# A nanobody against a small cysteine-rich domain

A phenylalanine on one of the target's strands offered its ring to side chains from the nanobody's CDR1 and CDR2 loops. Nearby, CDR3 lay across loops rich in cysteines and aromatic residues. The target was a cysteine-rich small domain-containing protein, possibly just one domain of it. All structures and binding effects here were a model's estimates, presumably sensible but never measured.

Target sequence: MVNTTTENYKFFQHKNCEFFPCHKTNKPEDFNCLFCYCPLYALGDKCGGNFQYTDTGFKDCTNCMFPHVRNNYDKILERYQDIIAVAARNSEKK

Starting nanobody: DVQLVESGGGLVQPGGSLRLSCAYSGSTFGIIRMDWYRQAPGKERELVAGIRFLGYYYADSTNYADSVKGRFTISRDSAKNTVYLQMNSLKPEDTAVYYCNAERMIHHRVYKYWGQGTQVTVSS

Backbone model:
Amino acid sequence: MVNTTTENYKFFQHKNCEFFPCHKTNKPEDFNCLFCYCPLYALGDKCGGNFQYTDTGFKDCTNCMFPHVRNNYDKILERYQDIIAVAARNSEKK
Amino acid sequence: DVQLVESGGGLVQPGGSLRLSCAYSGSTFGIIRMDWYRQAPGKERELVAGIRFLGYYYADSTNYADSVKGRFTISRDSAKNTVYLQMNSLKPEDTAVYYCNAERMIHHRVYKYWGQGTQVTVSS
């Protein structure tokens, strides 16, 4: 039986993580760890987050709070079709 | 944290060879590339060679400064947690302190770590 009276699936805090909270925040009680490895990362410069590229070409999300804001769950899910498109393109190369 | 220890430096004649080693230890999960830099007295630190640790389906990618291309080779032995710099046809202008650098990515954040360096002197 699926419980539909709560939305616990949208939020998670890993308080025992050695990096917690791994970004600067004024509201640690709302810091979401559910998307710690943000699913939008693979979208590169089209992810809509606050990133920069290092001198060696790696996307660095040190200053990006977007996946950690508690109320951004739905905003991340709105990008699901973009994520599917990346996966489909990778499968076509094989 | 990541600890880096360089070794293999020394005095060598022009035309000679040396092999530098960089052993990495500690929290090595998430290292995505390692580099050799060098710094001669009175000069800025410069990238010599880099090796990018690519994923399961991809071979490692390497890059070199123009001044060492064809003479130096970067490689790694993941079983020994060591990166090497093979230096052939050494010239006096290769004289410098050589530094190992690692970039580690955790939670899409990039961290840099430096060794203390090893001296290479090319002189007759």
């Amino acid at each position: 039986m699926v419980n539909t009276t709560t939305e616990n699936y949208k939020f998670f805090q890993h308080k025992n993580c050695e990096f917690f909270p791994c970004h600067k925040t004024n509201k640690p009680e709302d810091f979401n760890c559910l998307f710690c490895y943000c699913p939008l990362y693979a979208l590169g410069d089209k992810c809509g987050g606050n990133f920069q590229y290092t001198d060696t070409g790696f996307k660095d999300c040190t200053n990006c709070m977007f996946p950690h804001v508690r109320n951004n769950y739905d905003k991340i899910l709105e990008r699901y079709q973009d994520i599917i498109a990346v996966a489909a393109r990778n499968s076509e190369k094989k | 944290d990541v600890q880096l220890v360089e070794s293999g430096g020394g005095l060598v004649q022009p035309g000679g060879s040396l092999r530098l080693s960089c052993a990495y230890s500690g929290s090595t999960f998430g290292i995505i590339r390692m580099d050799w830099y060098r710094q001669a007295p009175g000069k800025e630190r410069e990238l010599v060679a880099g090796i990018r640790f690519l994923g399961y389906y991809y071979a490692d990618s390497t890059n070199y400064a123009d001044s060492v291309k064809g003479r130096f080779t970067i490689s790694r032995d993941s079983a020994k947690n060591t990166v090497y710099l093979q230096m052939n046809s050494l010239k006096p202008e290769d004289t410098a302190v050589y530094y190992c650098n690692a970039e580690r990515m955790i939670h899409h954040r990039v961290y840099k770590y430096w060794g203390q360096g090893t001296q290479v002197t090319v002189s007759s």

Residues are numbered sequentially along each chain, not by an antibody scheme. Each variant was built on and compared with the reference, the best design up to that point.

## The contacts at target His23 and Phe58

R109N left predicted affinity about the same. In CDR3, Arg109 had hydrogen-bonded to the backbone of target Cys22 and rested against His23 and Thr62. Asparagine kept the Cys22 bond and the Thr62 contact and added a hydrogen bond to His23, while the binder's Val110 gained a backbone bond to Thr62. A short amide apparently served as well as a long cation, and the starting design remained the reference.

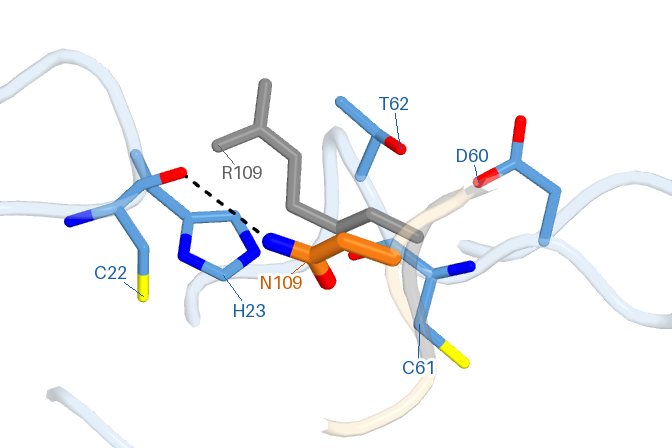
R109N near target Cys22, His23 and Thr62, with the old side chain gray, the new one orange and target residues blue. Only one of the repeated predictions is pictured each time, with dashes for its possible hydrogen bonds; the description keeps to bonds found in a majority of the models.

R52N gave a better predicted binder and became the reference. Arg52, in CDR2, had lain against target Phe58 and bonded to the backbone of Thr56. Asparagine lost that bond and only grazed the ring. The contacts did not explain the gain, though removing a long, charged side chain next to the binder's Arg33 may have eased crowding or repulsion.

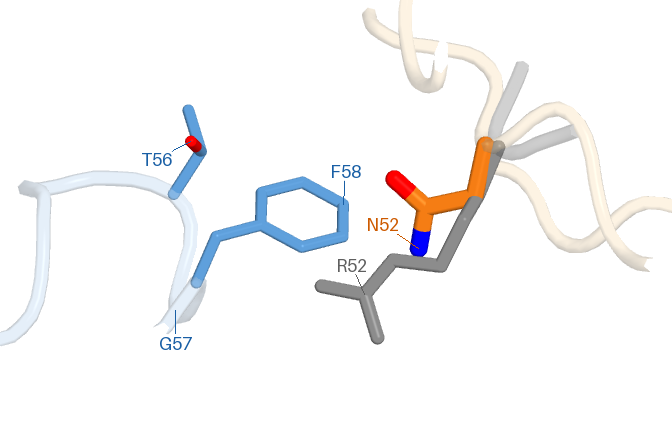
R52N beside target Thr56, Gly57 and Phe58.

## CDR3 along the cysteine-rich loops

With E103H/M105I/H107Y/R109F, predicted affinity fell sharply. In the reference, Glu103 had bonded to target Thr56, Met105 had touched Tyr41, His107 had sat against Phe19, Cys36 and Tyr37, and Arg109 had bonded to Cys22. The variant could not be placed reliably on the target, so its contacts were unknown and no single mutation could be blamed.

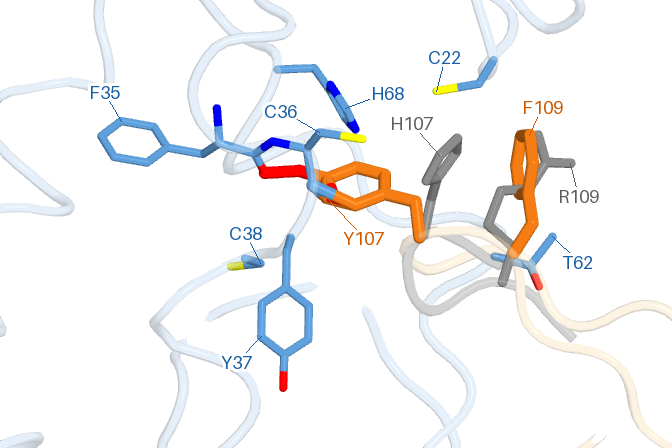
H107Y and R109F near target Cys22, Cys36, Tyr37 and Thr62.

H108Y made no appreciable difference to predicted binding. The binder's His108 had nestled among target Tyr37, Cys38, Tyr41 and Cys61, with a hydrogen bond between its backbone and that of Cys61. Tyrosine reproduced all of this, suggesting that the site had room for a larger ring.

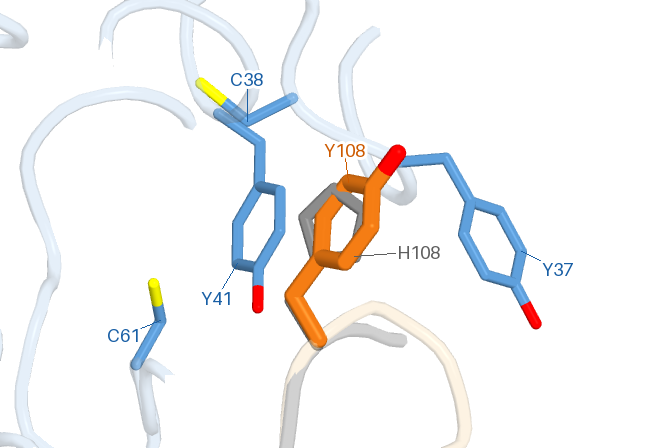
H108Y among target Tyr37, Cys38, Tyr41 and Cys61.

H108F was likewise expected to bind about as well as the reference. Phenylalanine kept the same neighbours and the same backbone bond. Since it has no polar side-chain atoms, the flat ring probably mattered more here than hydrogen bonding by the side chain. Neither replacement was adopted at this stage.

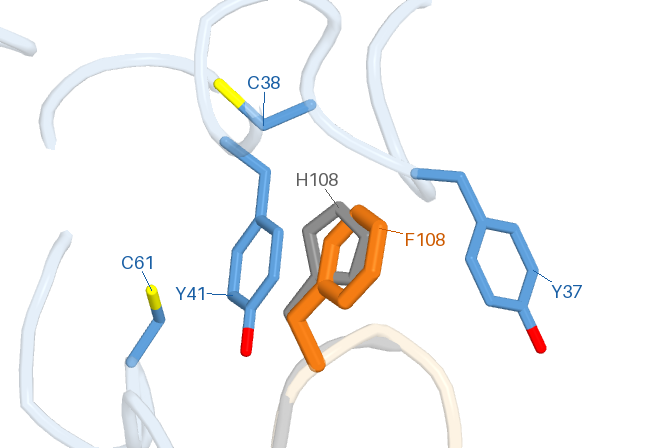
H108F among target Tyr37, Cys38, Tyr41 and Cys61.

Predicted affinity rose with E103L/H108Y/R109N/K112Y, and all four mutations entered the reference. Leu103 gave up glutamate's bond to target Thr56 and lightly brushed Thr54, Thr56 and Phe58. Tyr112 just reached Thr54, whereas lysine had made no steady contact. Tyr108 and Asn109 behaved as they had singly. Elsewhere in the binder, Asn52 settled against Phe58, and Val110 traded its backbone bond with target Asp60 for one with Thr62.

H108Y and R109N had each been neutral alone, which pointed toward the other mutations or to a joint effect. Uncharged side chains may have suited the threonines and ring nearby, but no variant isolated that contribution.

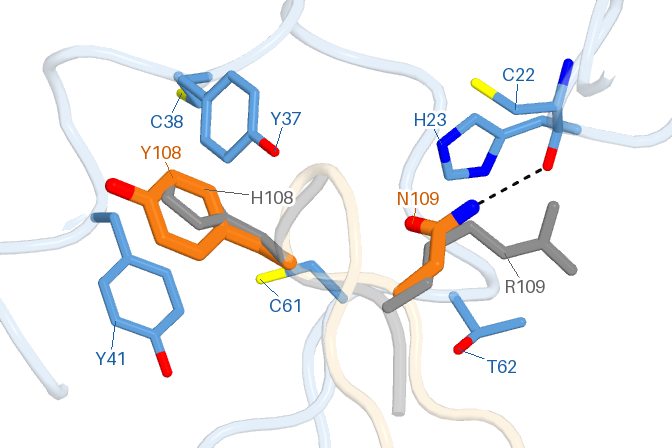
H108Y and R109N with target Cys22, His23, Tyr37, Cys38, Tyr41, Cys61 and Thr62.

## CDR1 and CDR2 around target Phe58

F53L left the binding prediction essentially unchanged and was not kept. Neither phenylalanine nor leucine at this CDR2 position touched the target steadily, so there was presumably little to gain or lose.

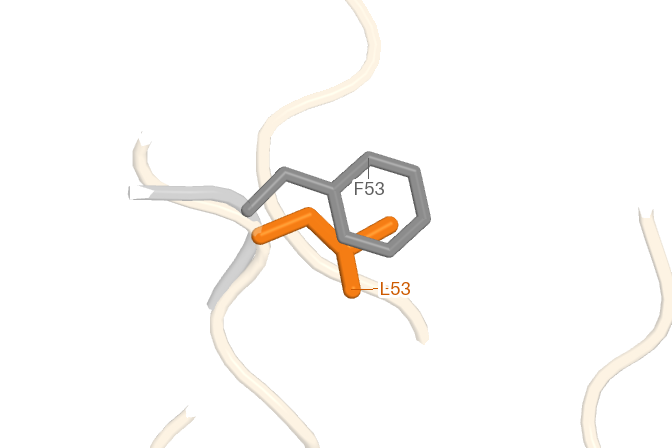
F53L, with no target residue close enough to be drawn.

N52L produced a poorer predicted binder. Like the binder's Asn52, leucine lay against target Phe58, so the contacts offered no explanation. Leucine is an ordinary partner for an aromatic ring, but with arginine also having fared less well than asparagine, this position seemed to prefer a compact polar group.

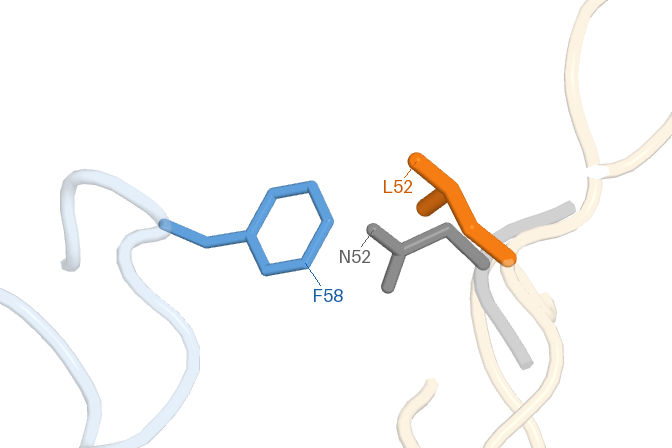
N52L beside target Phe58.

R33K was expected to be a weaker binder. Arg33, in CDR1, had leaned on target Thr56 and Phe58, and lysine did the same, leaving the loss unexplained by contacts. One possibility is that lysine kept the cost of a long, charged side chain at the interface while lacking the flat guanidinium group that can lie against a ring.

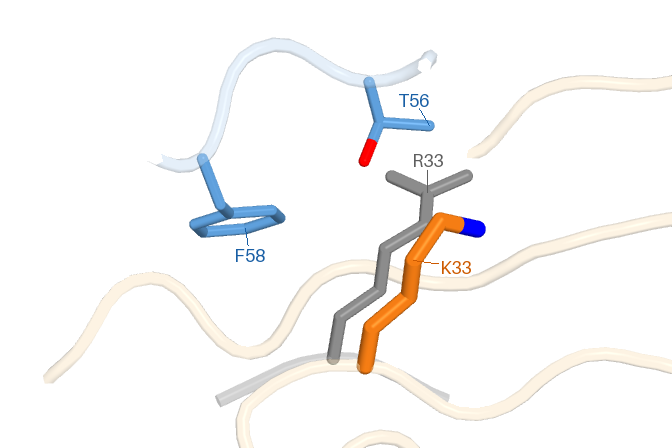
R33K beside target Thr56 and Phe58.

## The CDR3 tip and the target's Asp60 strand

N52D/M105P/Y108L/Y111F was a far poorer predicted binder. Beforehand, the binder's Asn52 had touched target Phe58, Met105 had skimmed Tyr41, Phe58 and Lys59, Tyr108 had occupied the site beside Cys61, and Tyr111 had rested on Phe19. No trustworthy arrangement of the new complex emerged. The added charge, proline's constraint on the loop or the lost ring at 108 could each have contributed, but their effects could not be separated.

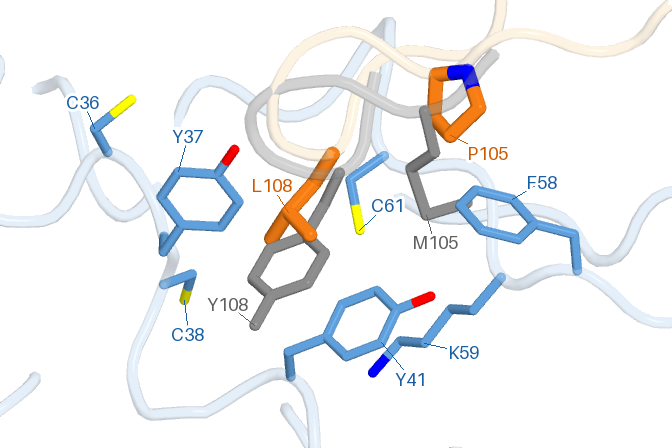
Y108L and M105P near target Tyr37, Cys38, Tyr41, Phe58, Lys59 and Cys61.

Y108A lowered predicted affinity. Alanine retained the backbone bond to target Cys61 and still touched Cys61 and Tyr41, but it no longer reached Tyr37 or Cys38. The binder's His107 also lost its backbone bond to target Tyr37. The ring at 108 thus appeared both to fill the site and to steady its neighbour.

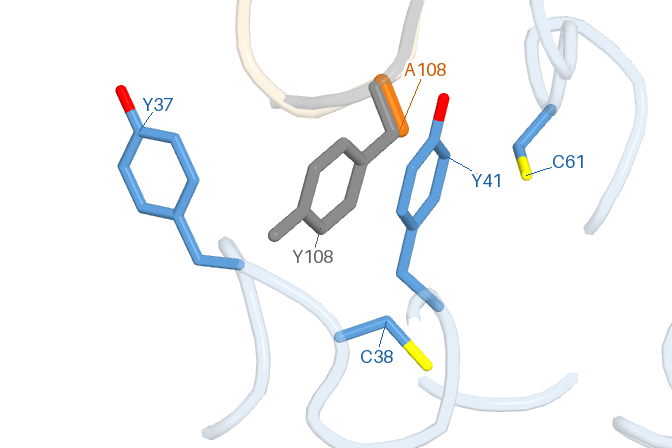
Y108A among target Tyr37, Cys38, Tyr41 and Cys61.

H107L gave a weaker binder in the prediction. The binder's His107 had touched target Phe19, Cys36 and Tyr37 and made a backbone bond to Tyr37. Leucine stayed against Cys36 and Tyr37 but lost both Phe19 and the bond. A branched aliphatic group seemed unable to span this patch as the imidazole ring had.

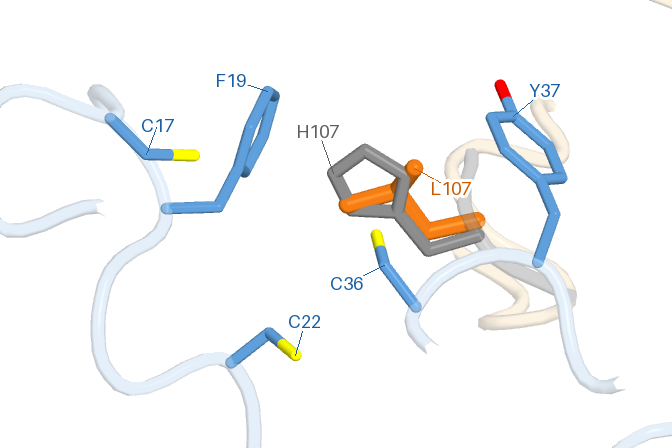
H107L near target Phe19, Cys36 and Tyr37.

V110Y caused a large fall in predicted affinity. The binder's Val110 had sat against target Thr54 and Asp60, with its backbone bonded to Thr62. Tyrosine kept these contacts, extended to Phe58 and Lys59, and bonded to the Lys59 backbone. The added contacts did not account for the result. The bulky ring may have fitted only at the cost of straining CDR3 against the strand.

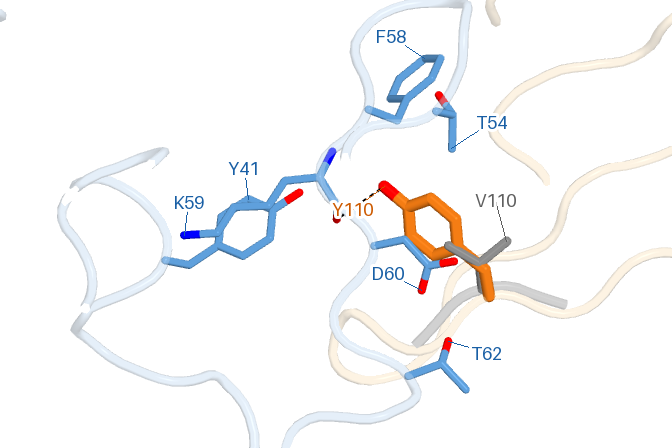
V110Y beside target Thr54, Phe58, Lys59, Asp60 and Thr62.

H107D was also a poorer predicted binder. Like leucine, aspartate touched target Cys36 and Tyr37 but lost Phe19 and the backbone bond to Tyr37. In addition, the binder's Asn109 lost its bond to the backbone of target Cys22. That a nonpolar and a charged replacement shed the same contacts suggested that histidine's shape was important.

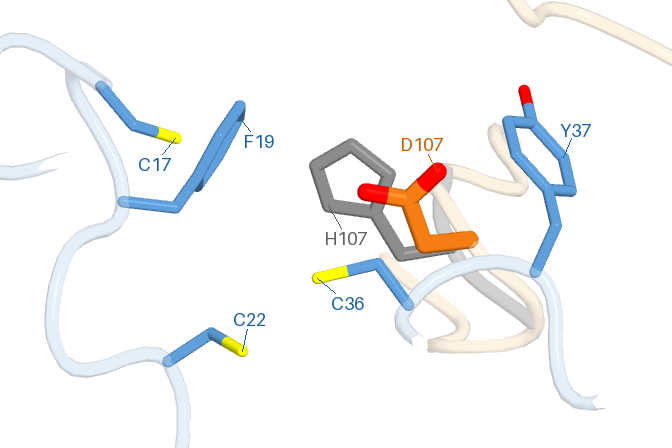
H107D near target Phe19, Cys22, Cys36 and Tyr37.

Predicted affinity dropped with Y108R. Arginine kept tyrosine's contacts with target Cys38, Tyr41 and Cys61, including the backbone bond. It also reached Pro67 and formed hydrogen bonds to His68 and the Cys64 backbone, but it left Tyr37. Alanine had lost that target residue too, whereas histidine, tyrosine and phenylalanine all kept it. A ring against Tyr37 was apparently worth more than the new polar contacts.

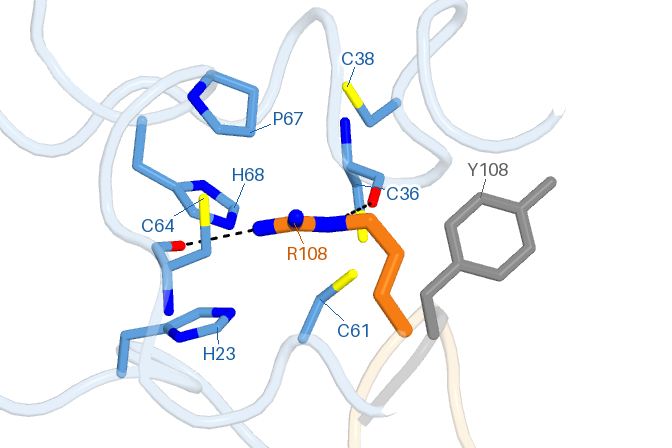
Y108R near target Cys38, Cys61, Cys64, Pro67 and His68.

V110E was expected to be a much weaker binder. Valine's contacts with target Thr54, Asp60 and Thr62 gave way to a complex too uncertain to interpret. A carboxylate beside Asp60 would plausibly be repelled. Together with the tyrosine result, this suggested that the position suited a small, uncharged side chain.

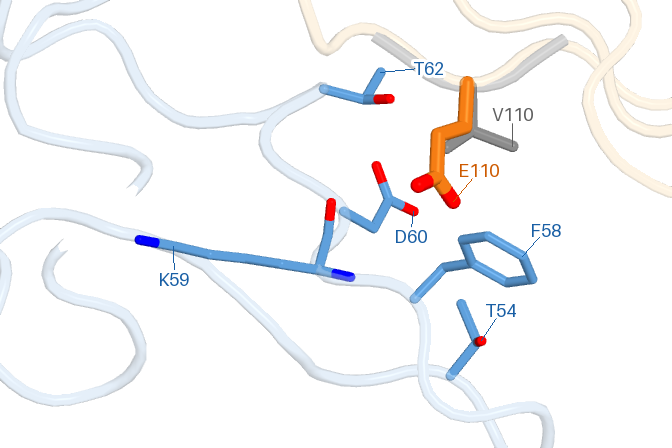
V110E near target Thr54, Lys59, Asp60 and Thr62.

## CDR1 beside target Thr56 and Phe58

I32L neither raised nor lowered predicted affinity noticeably, and isoleucine stayed. Both side chains at this CDR1 position lay against target Phe58, which seemed to accept either branching pattern.

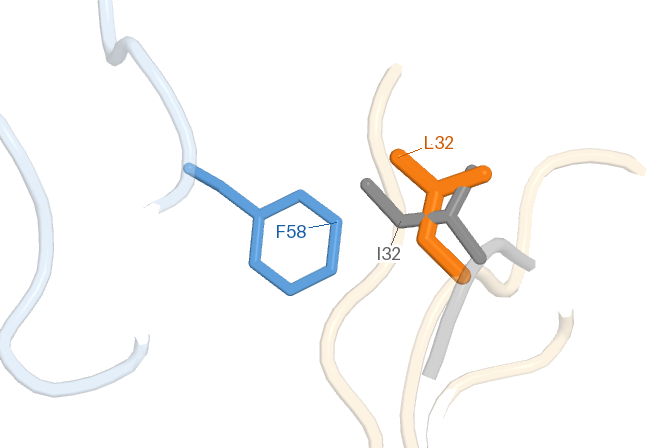
I32L beside target Phe58.

R33G yielded a better predicted binder and became the reference. Glycine made no steady contact, giving up arginine's hold on target Thr56 and Phe58, but other binder residues engaged. In the framework, the binder's own Tyr37 hydrogen-bonded to target Asp55, and Leu47 met Thr56. The binder's Asn52 also bonded to the Thr56 backbone. Removing the long side chain probably let this part of the target approach the framework, which lysine would still have obstructed.

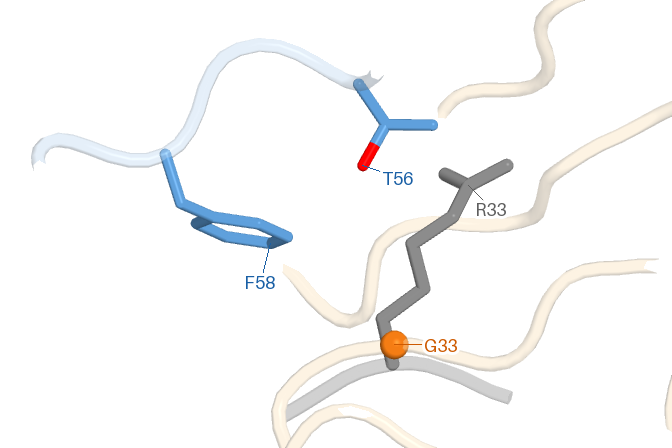
R33G beside target Thr56 and Phe58.

## The whole interface

The best design overall carried R33G/R52N/E103L/H108Y/R109N/K112Y. It was a far better predicted binder than the starting nanobody, although confidence in its modelled interface was only moderate.

Final nanobody: DVQLVESGGGLVQPGGSLRLSCAYSGSTFGIIGMDWYRQAPGKERELVAGINFLGYYYADSTNYADSVKGRFTISRDSAKNTVYLQMNSLKPEDTAVYYCNALRMIHYNVYYYWGQGTQVTVSS

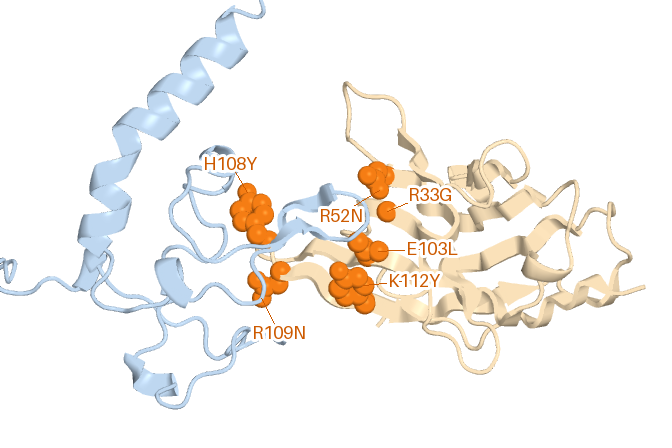
The final complex, with the target pale blue, the binder pale orange and side chains that differ from the start as orange spheres.

The predictions favored an interface carried by the CDR3 tip. Binder position 107 did best as histidine, spanning target Phe19, Cys36 and Tyr37. Position 108 needed a ring, whether histidine, phenylalanine or tyrosine, among target Tyr37, Cys38, Tyr41 and Cys61. Position 110 did best as a small valine against Thr54 and Asp60. Position 109 accepted arginine or asparagine, each bonding to the Cys22 backbone, while the binder's Ile106 and Tyr111 covered Phe19.

Around target Thr56 and Phe58, the predictions favored isoleucine or leucine at binder position 32, a compact amide at 52, and glycine at 33, with the framework meeting Asp55 and Thr56. Leu103 and Tyr112 were supported only as part of a combination. The choices to avoid, on these predictions, were long cations at 33 and 52, leucine at 52, loss of the ring at 107 or 108, and bulk or negative charge at 110.